The target is an archaeal ArsR family transcriptional regulator.

Target sequence: MPGEIRLKDVLSMGRLERIVMEYFIKNISVGEIIALIELREEVKRRASRGEKDLVPELDDVVIEREVSRVISRLITAGYLEYKGGVYNLSKPLIEELKKKLGRLDPGIPKNMESLA

Starting nanobody, numbered sequentially along the chain: EVQLQASGGGLVQAGGSLRLSCAASGRTSSDFGMAWFRQAPGKEREFVTAISGPRGRTSYTDSVKGRFTISRDNAKNTVYLEMNSLKPEDTAVYYCATTSISGYPIGRNEEEYDYWGQGTQVTVSS

This is the structural model for those sequences.
Amino acid sequence: MPGEIRLKDVLSMGRLERIVMEYFIKNISVGEIIALIELREEVKRRASRGEKDLVPELDDVVIEREVSRVISRLITAGYLEYKGGVYNLSKPLIEELKKKLGRLDPGIPKNMESLA
Amino acid sequence: EVQLQASGGGLVQAGGSLRLSCAASGRTSSDFGMAWFRQAPGKEREFVTAISGPRGRTSYTDSVKGRFTISRDNAKNTVYLEMNSLKPEDTAVYYCATTSISGYPIGRNEEEYDYWGQGTQVTVSS
Repeated sequence: MPGEIRLKDVLSMGRLERIVMEYFIKNISVGEIIALIELREEVKRRASRGEKDLVPELDDVVIEREVSRVISRLITAGYLEYKGGVYNLSKPLIEELKKKLGRLDPGIPKNMESLA
Repeated sequence: EVQLQASGGGLVQAGGSLRLSCAASGRTSSDFGMAWFRQAPGKEREFVTAISGPRGRTSYTDSVKGRFTISRDNAKNTVYLEMNSLKPEDTAVYYCATTSISGYPIGRNEEEYDYWGQGTQVTVSS
């Protein structure tokens, strides 16, 4: 059973893990194909701004593999859930977001530092 | 992102004791699990023990149960390995390791660990 996970725990993760978590905190529920594409492009965007060591190589296949690995590990740790081709922010984090924001508005940017 | 510094190794006689330390710096959290692995000459690196971040649950390989104790000082971001009743077969370089995901379950597979210390040599003479 996952331990007690909280939004603040995202801030102490590795950089790629934080990028993935921020994506799902913003979007809540996203189909796996769309999520992989959007996260791949975000990694490339960050690399163009100087964060070039998020993945071993800036090749689409390598980026997708590393993002998929991170997503799988975040599911194992209880931060994300997978059901029916869709990745979801886990229920404990959704509940914490609702408490802090009053309601959820998927797709609206959320400031992780203020939420934690 | 995280740097690990292992220390405390040395030469001891069989039956003796040592305490290893692994100090973490950088982007760290008390919620990260920490593990010790060891590599004897001519052998593959093997799991020794681990402590989980949130609850402090521990796991030990069978050959060290009852002799080794892992513990954590969260205020110092340091994990300790207390080694008692040392045997010549405990001779190895001891490495500490941690993960990049807070709350990730502790495991015995070295591929699950993202950050590694440089290791500290333990030599047990007969």

All structures and binding outcomes here are computed predictions, not measurements.

## Design 1: position 103

The first swap puts lysine in place of the binder's Gly103, a CDR3 residue that grazes target Ala77. Against the target, this variant is predicted to perform far worse than the parent sequence, our starting nanobody. No reliable pose emerges, perhaps because the loop needs glycine's small size or flexibility.

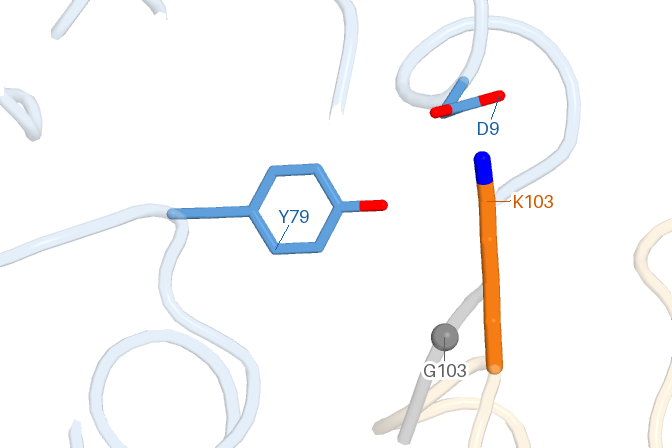
Lysine in place of Gly103, overlaid on the parent pose near Asp9 and Tyr79, with the old side chain gray, the new one orange and target residues blue. Throughout, dashed lines are the polar contacts of just the one model drawn; some don't hold up in repeat predictions, and the text doesn't count them.

## Design 2: position 115

Arginine goes in place of CDR3's Tyr115, which brushes target Gly14. The swap is predicted to be strongly unfavorable for binding. The model finds no dependable pose, and so faint a contact does not explain why.

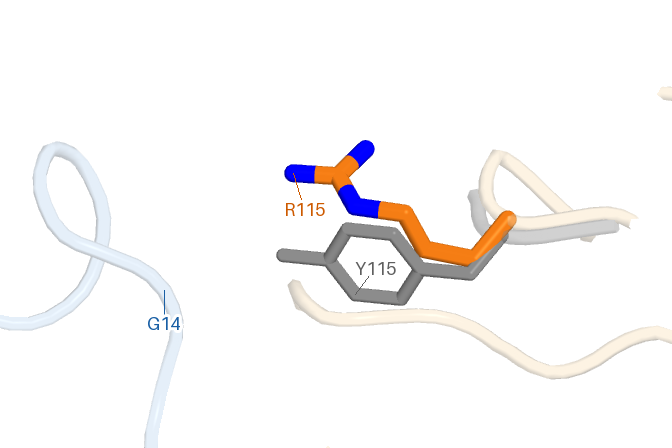
Arginine in place of Tyr115, overlaid on the parent pose beside target Gly14.

## Design 3: positions 31, 32 and 112

CDR1 takes asparagine in place of Asp31, which lies near the target's like-charged Asp9, and tyrosine in place of Phe32, which rests against target Ser12. CDR3 takes leucine in place of Glu112, whose backbone hydrogen-bonds to target Arg73. In predicted binding, this is a large step backward. The pose is uncertain, and no single swap can be blamed.

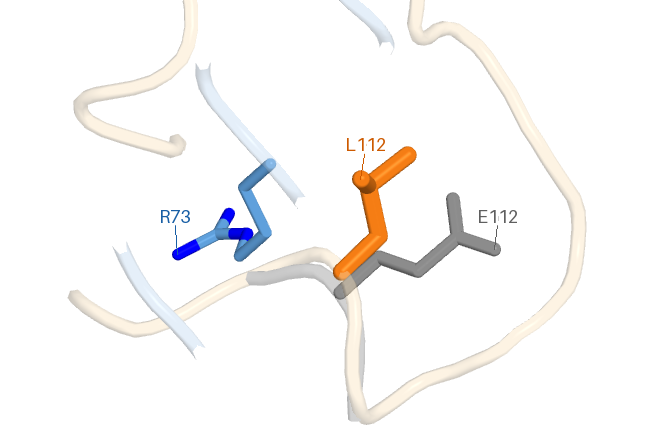
Leucine in place of Glu112, overlaid on the parent pose beside target Arg73.

## Design 4: positions 101, 102 and 105

Phenylalanine goes in place of Ile101, which nestles among target Glu17, Arg73, Leu74 and Tyr79. With it come alanine in place of Ser102, whose backbone bonds to target Tyr79, and arginine in place of Pro105, which leans on target Thr76. These CDR3 swaps make the nanobody bind far worse in the prediction, with no trustworthy pose. Crowding of isoleucine's site is one possible cause among several.

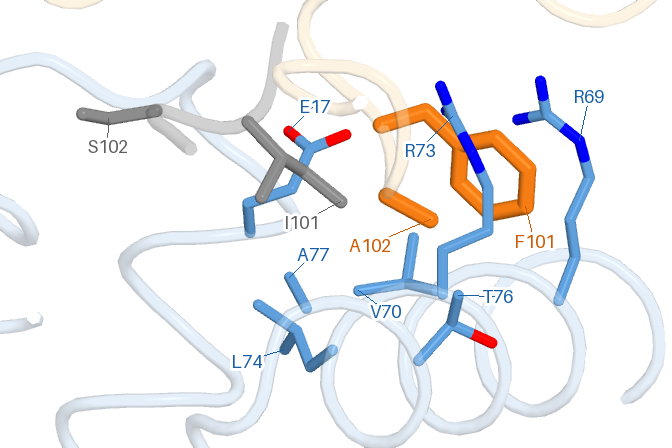
Phenylalanine in place of Ile101 and alanine in place of Ser102, overlaid on the parent pose near target Glu17, Arg73 and Leu74.

## Design 5: position 114

Glutamate goes in place of CDR3's Asp114, which forms salt bridges with target Arg69 and Arg73. Predicted binding worsens sharply, and the pose becomes unreliable. The charge is unchanged, so the bridges may depend on aspartate's shorter reach.

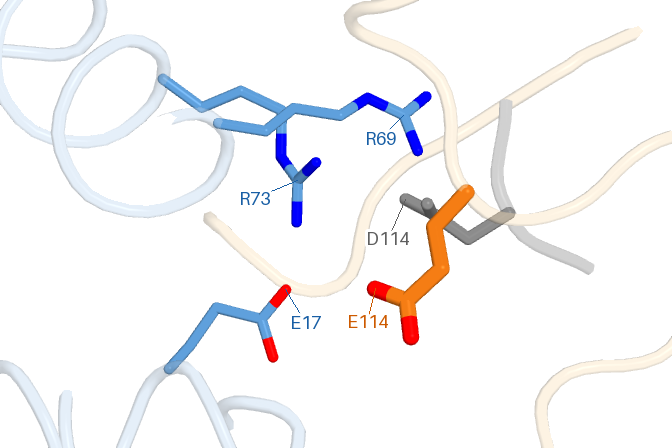
Glutamate in place of Asp114, with target Glu17, Arg69 and Arg73.

## Design 6: positions 27, 32 and 115

Glutamine goes in place of CDR1's Arg27, which bonds to the target's Leu11 backbone and lies against like-charged Arg18. Leucine goes in place of both Phe32 and Tyr115, the neighbors of target Ser12 and Gly14 respectively. The computed result is a heavy loss in binding. No convincing pose remains, and the three effects cannot be separated.

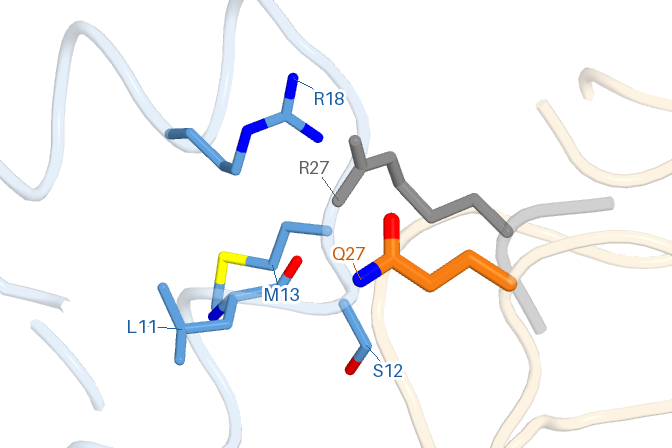
Glutamine in place of Arg27, overlaid on the parent pose near target Leu11, Ser12 and Arg18.

## Design 7: position 103

Threonine goes in place of Gly103, beside target Ala77. The variant is predicted to perform far worse than the parent sequence, without a settled pose. Two quite different side chains now fare alike, suggesting that the loop relies on glycine's backbone freedom.

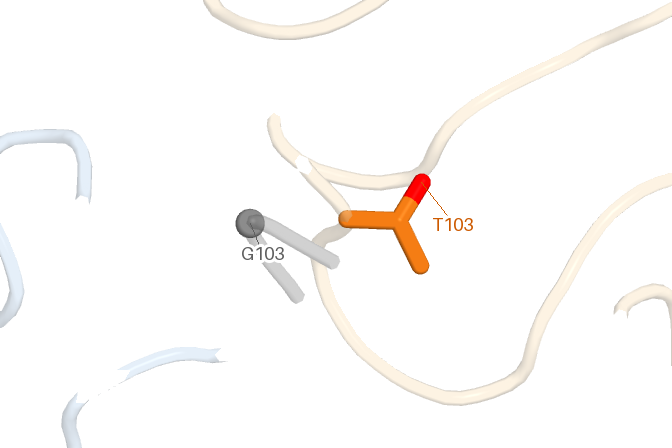
Threonine in place of Gly103, overlaid on the parent pose, with no target residue close enough to draw.

## Design 8: positions 32, 102 and 104

Tyrosine goes in place of Phe32, next to target Ser12. Proline goes in place of both Ser102, the backbone partner of target Tyr79, and Tyr104, which lies against target Arg73 and Thr76. The combination is predicted to be highly unfavorable for binding. No pose is dependable, possibly because Tyr104's ring is gone or two added prolines distort CDR3.

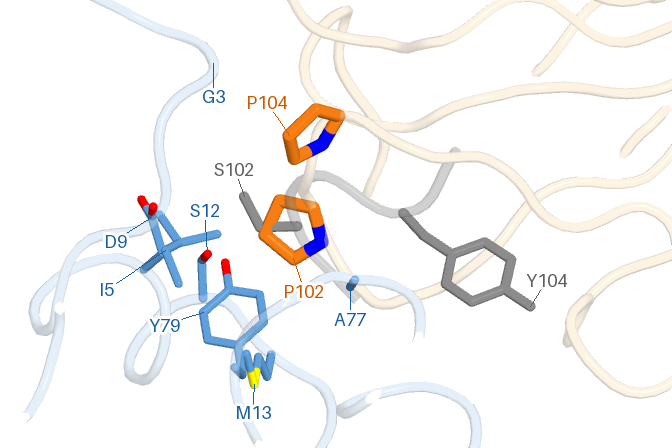
Proline in place of Ser102 and Tyr104, with target Asp9, Met13, Ala77 and Tyr79.

## Design 9: positions 27, 111 and 114

Aspartate goes in place of Arg27, by target Leu11 and Arg18, and proline in place of CDR3's Glu111, which skims target Arg69. Tryptophan goes in place of Asp114, the partner of target Arg69 and Arg73. For predicted binding, this is a step backward, and the pose is uncertain. Losing Asp114's salt bridges is a plausible but unisolated cause.

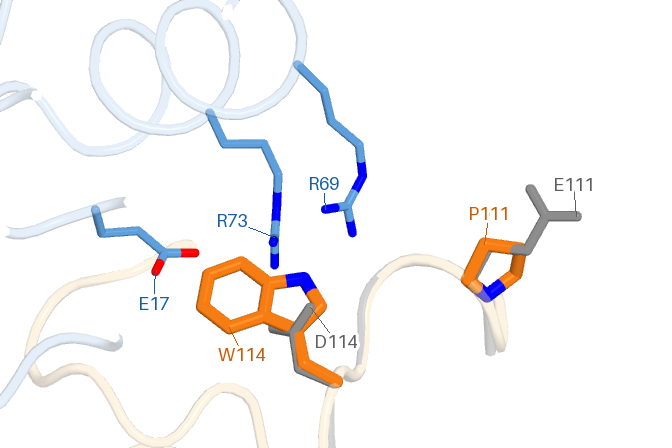
Tryptophan in place of Asp114 and proline in place of Glu111, overlaid on the parent pose near target Glu17, Arg69 and Arg73.

## Design 10: position 31

Glutamate goes in place of Asp31, near target Asp9. The swap makes the nanobody bind worse in the model, which offers no secure pose. A longer side chain might bring the two negative charges closer.

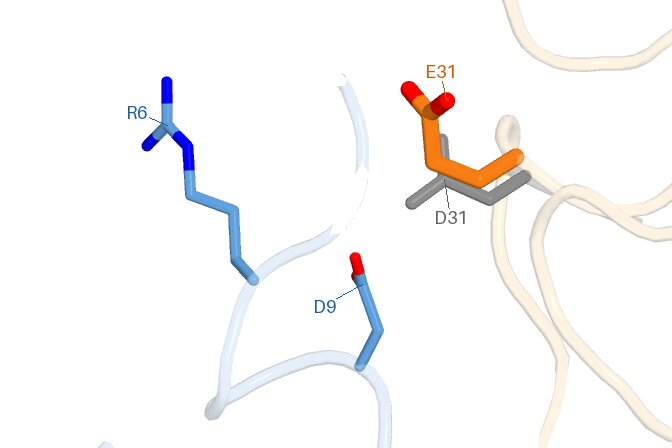
Glutamate in place of Asp31, with target Arg6 and Asp9.

## Design 11: positions 27, 32 and 102

This design has glutamine in place of Arg27, tyrosine in place of Phe32 and arginine in place of Ser102. The old residues contact target Leu11 and Arg18, Ser12, and Tyr79, respectively. Predicted binding holds about level, and the parent sequence stays.

The pose shifts. Gln27 touches target Ser12, and Tyr32 hydrogen-bonds to it. Arg102 keeps the Tyr79 bond, adds one to the target's Glu4 backbone and forms a salt bridge with Asp9. Losses, including binder Glu1's salt bridge with target Arg15, may offset these gains.

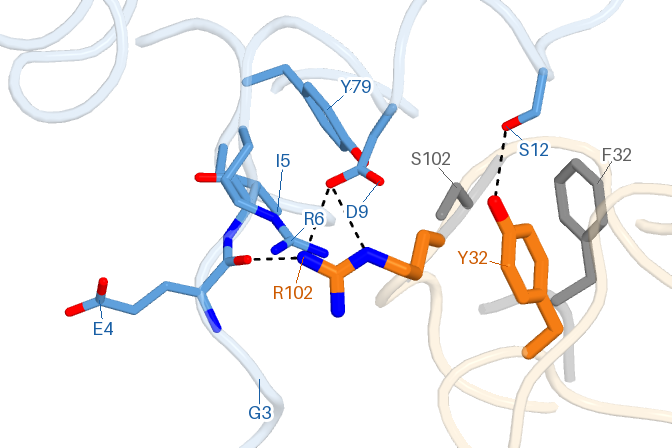
Arginine in place of Ser102 and tyrosine in place of Phe32, with target Glu4, Asp9, Ser12 and Tyr79.

## Design 12: position 100

Threonine goes in place of CDR3's Ser100, which bonds backbone to backbone with target Gly14 and also hydrogen-bonds to Glu17. The computed result is a large loss in binding, with no reliable pose. Branching right beside the backbone may disturb these bonds.

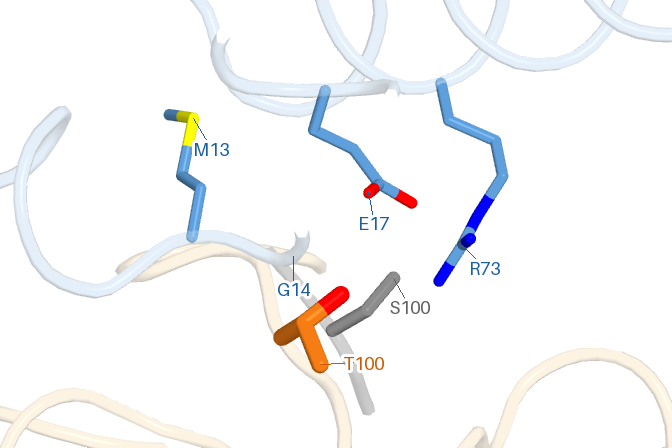
Threonine in place of Ser100, with target Met13, Gly14, Glu17 and Arg73.

## Design 13: position 54

Arginine goes in place of CDR2's Pro54, which has no consistent target contact. This variant is predicted to perform better and becomes the parent sequence. Arg54 rests against target Glu4, bonds to its backbone and forms a salt bridge with Asp9. A long, positive side chain likely suits this acidic patch.

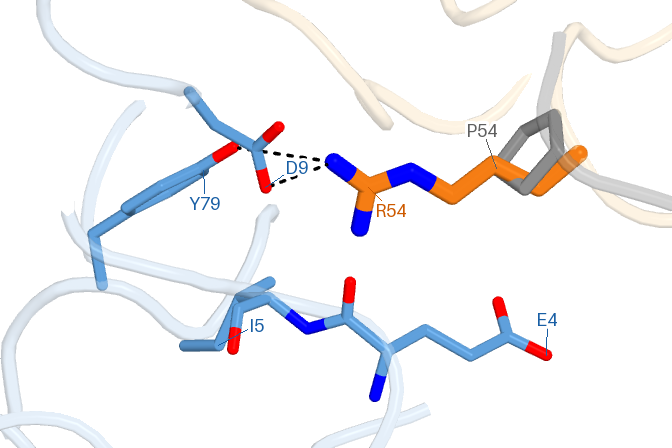
Arginine in place of Pro54, with target Glu4, Ile5, Asp9 and Tyr79.

## Design 14: position 54

Glycine goes in place of Arg54, the partner of target Glu4 and Asp9. The swap is predicted to be very unfavorable for binding, and the pose is no longer dependable. Glycine cannot make arginine's side-chain contacts. Since proline supported a pose without them, added loop flexibility may also matter.

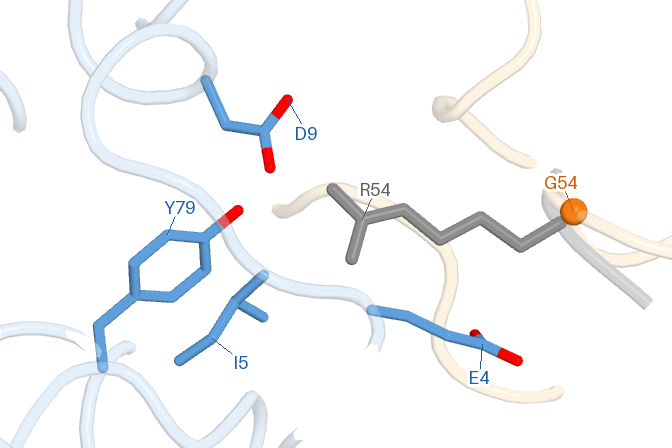
Glycine in place of Arg54, overlaid on the parent pose near target Glu4 and Asp9.

## Design 15: position 112

Methionine goes in place of Glu112, whose backbone bonds to target Arg73. In predicted binding, this is a major step backward, with no credible pose. A backbone contact does not explain that, though negative charge may help near the target's arginines.

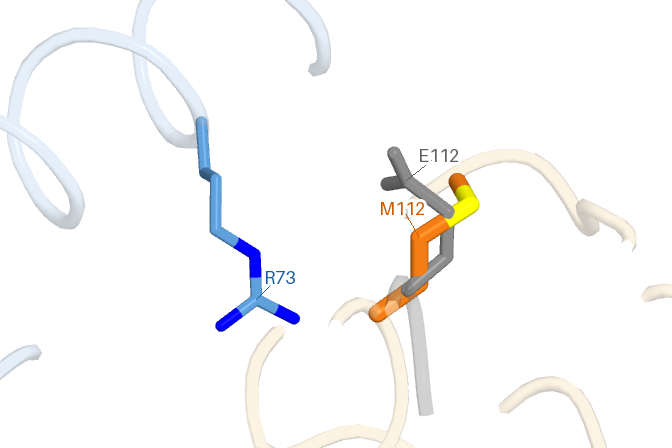
Methionine in place of Glu112, with target Arg73.

## Design 16: positions 32, 100 and 102

Tyrosine goes in place of Phe32, against target Ser12, and asparagine in place of Ser100, bonded to target Gly14 and Glu17. Proline goes in place of Ser102, bonded to target Tyr79. Together they make the nanobody bind far better in the prediction, and all three join Arg54 in the parent sequence.

Tyr32 hydrogen-bonds to Ser12's side chain and backbone. Asn100 keeps serine's bonds and fits against Gly14, while Pro102 keeps the Tyr79 bond and presses on target Asp9 and Met13. Binder Glu1 loses its salt bridge, but Arg27 and Asp31 are no longer beside like charges. A closer fit probably helps, though no swap earns individual credit. Design 8 also carried Tyr32 and Pro102, which casts suspicion on its Pro104, although the backgrounds differ.

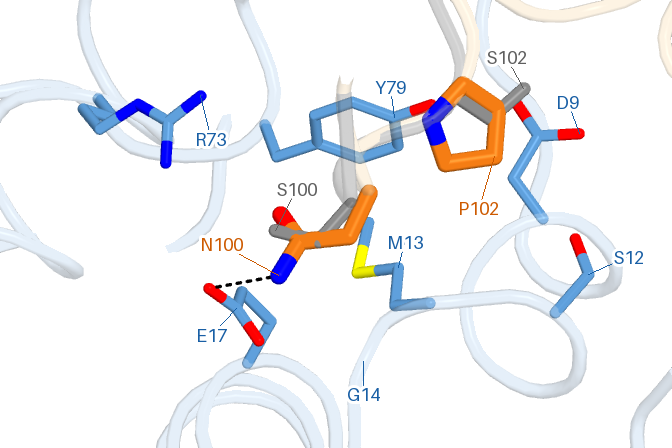
Asparagine in place of Ser100 and proline in place of Ser102, with target Asp9, Met13, Gly14, Glu17 and Tyr79.

## Design 17: positions 100, 101 and 102

Phenylalanine goes in place of Asn100, glutamate in place of Ile101 and methionine in place of Pro102. The old trio contacts target Asp9, Met13, Gly14, Glu17, Arg73, Leu74 and Tyr79. Predicted binding worsens greatly.

The nanobody adopts a different pose. Phe100 lies on target Asp53 through Pro56, Glu101 pairs with target Arg15, and Met102 has no lasting contact. The original site probably cannot accommodate this combination, which would bring a negative charge toward Glu17.

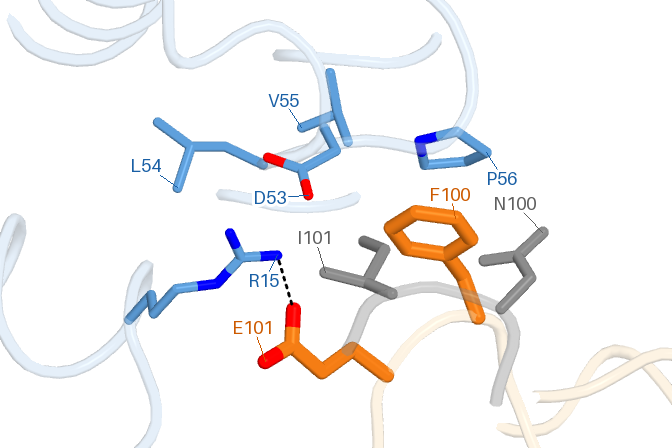
Phenylalanine in place of Asn100 and glutamate in place of Ile101, with the old binder overlaid on the new pose near target Arg15 and Asp53 through Pro56.

## Design 18: position 32

Histidine goes in place of Tyr32, which hydrogen-bonds to target Ser12. The computed result is a gain in binding, and histidine is kept. His32 preserves the bonds and also sits snugly against Ser12, suggesting that a smaller polar ring fits better. Binder Glu1 regains its salt bridge with target Arg15 and Arg27 its bond to Leu11, while Arg54 loses its bond to the Glu4 backbone.

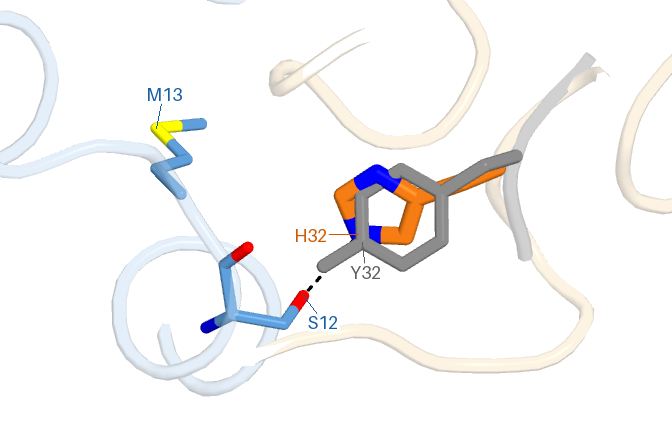
Histidine in place of Tyr32, with target Ser12 and Met13.

## What the target wants

Design 18 is the best overall, carrying His32, Arg54, Asn100 and Pro102. It has a confidently modelled interface and is predicted to bind far better than the starting nanobody.

Final sequence: EVQLQASGGGLVQAGGSLRLSCAASGRTSSDHGMAWFRQAPGKEREFVTAISGRRGRTSYTDSVKGRFTISRDNAKNTVYLEMNSLKPEDTAVYYCATTNIPGYPIGRNEEEYDYWGQGTQVTVSS

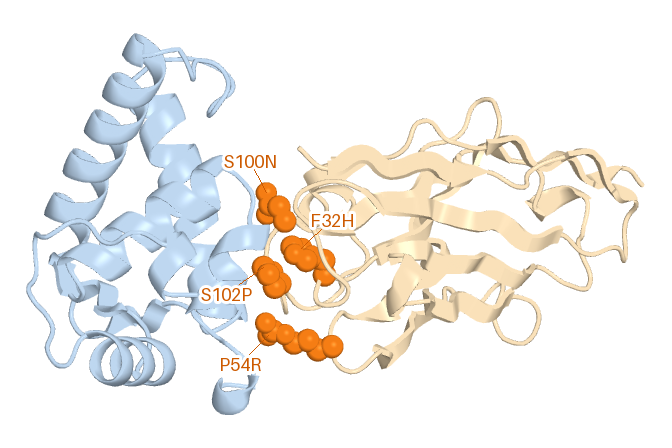
The final complex, with the target pale blue, the binder pale orange and side chains that differ from the start as orange spheres.

The predictions favor an interface centered on CDR3. Ile101 supplies a branched hydrophobic side chain against target Leu74 and Tyr79, while Tyr104 and Pro105 cover Thr76. Asn100 and Pro102, favored as part of a combination, maintain backbone bonds to target Gly14 and Tyr79. Around this core, the models prefer a small polar ring at binder position 32 for target Ser12, a long positive side chain at 54 for Asp9, and a short acidic one at 114 for Arg69 and Arg73.

They disfavor replacing Gly103, Glu112 or Tyr115 despite their modest contacts, as well as threonine at 100 and glycine at 54. Even conservative swaps deserve caution, since lengthening either Asp31 or Asp114 to glutamate lowers predicted binding.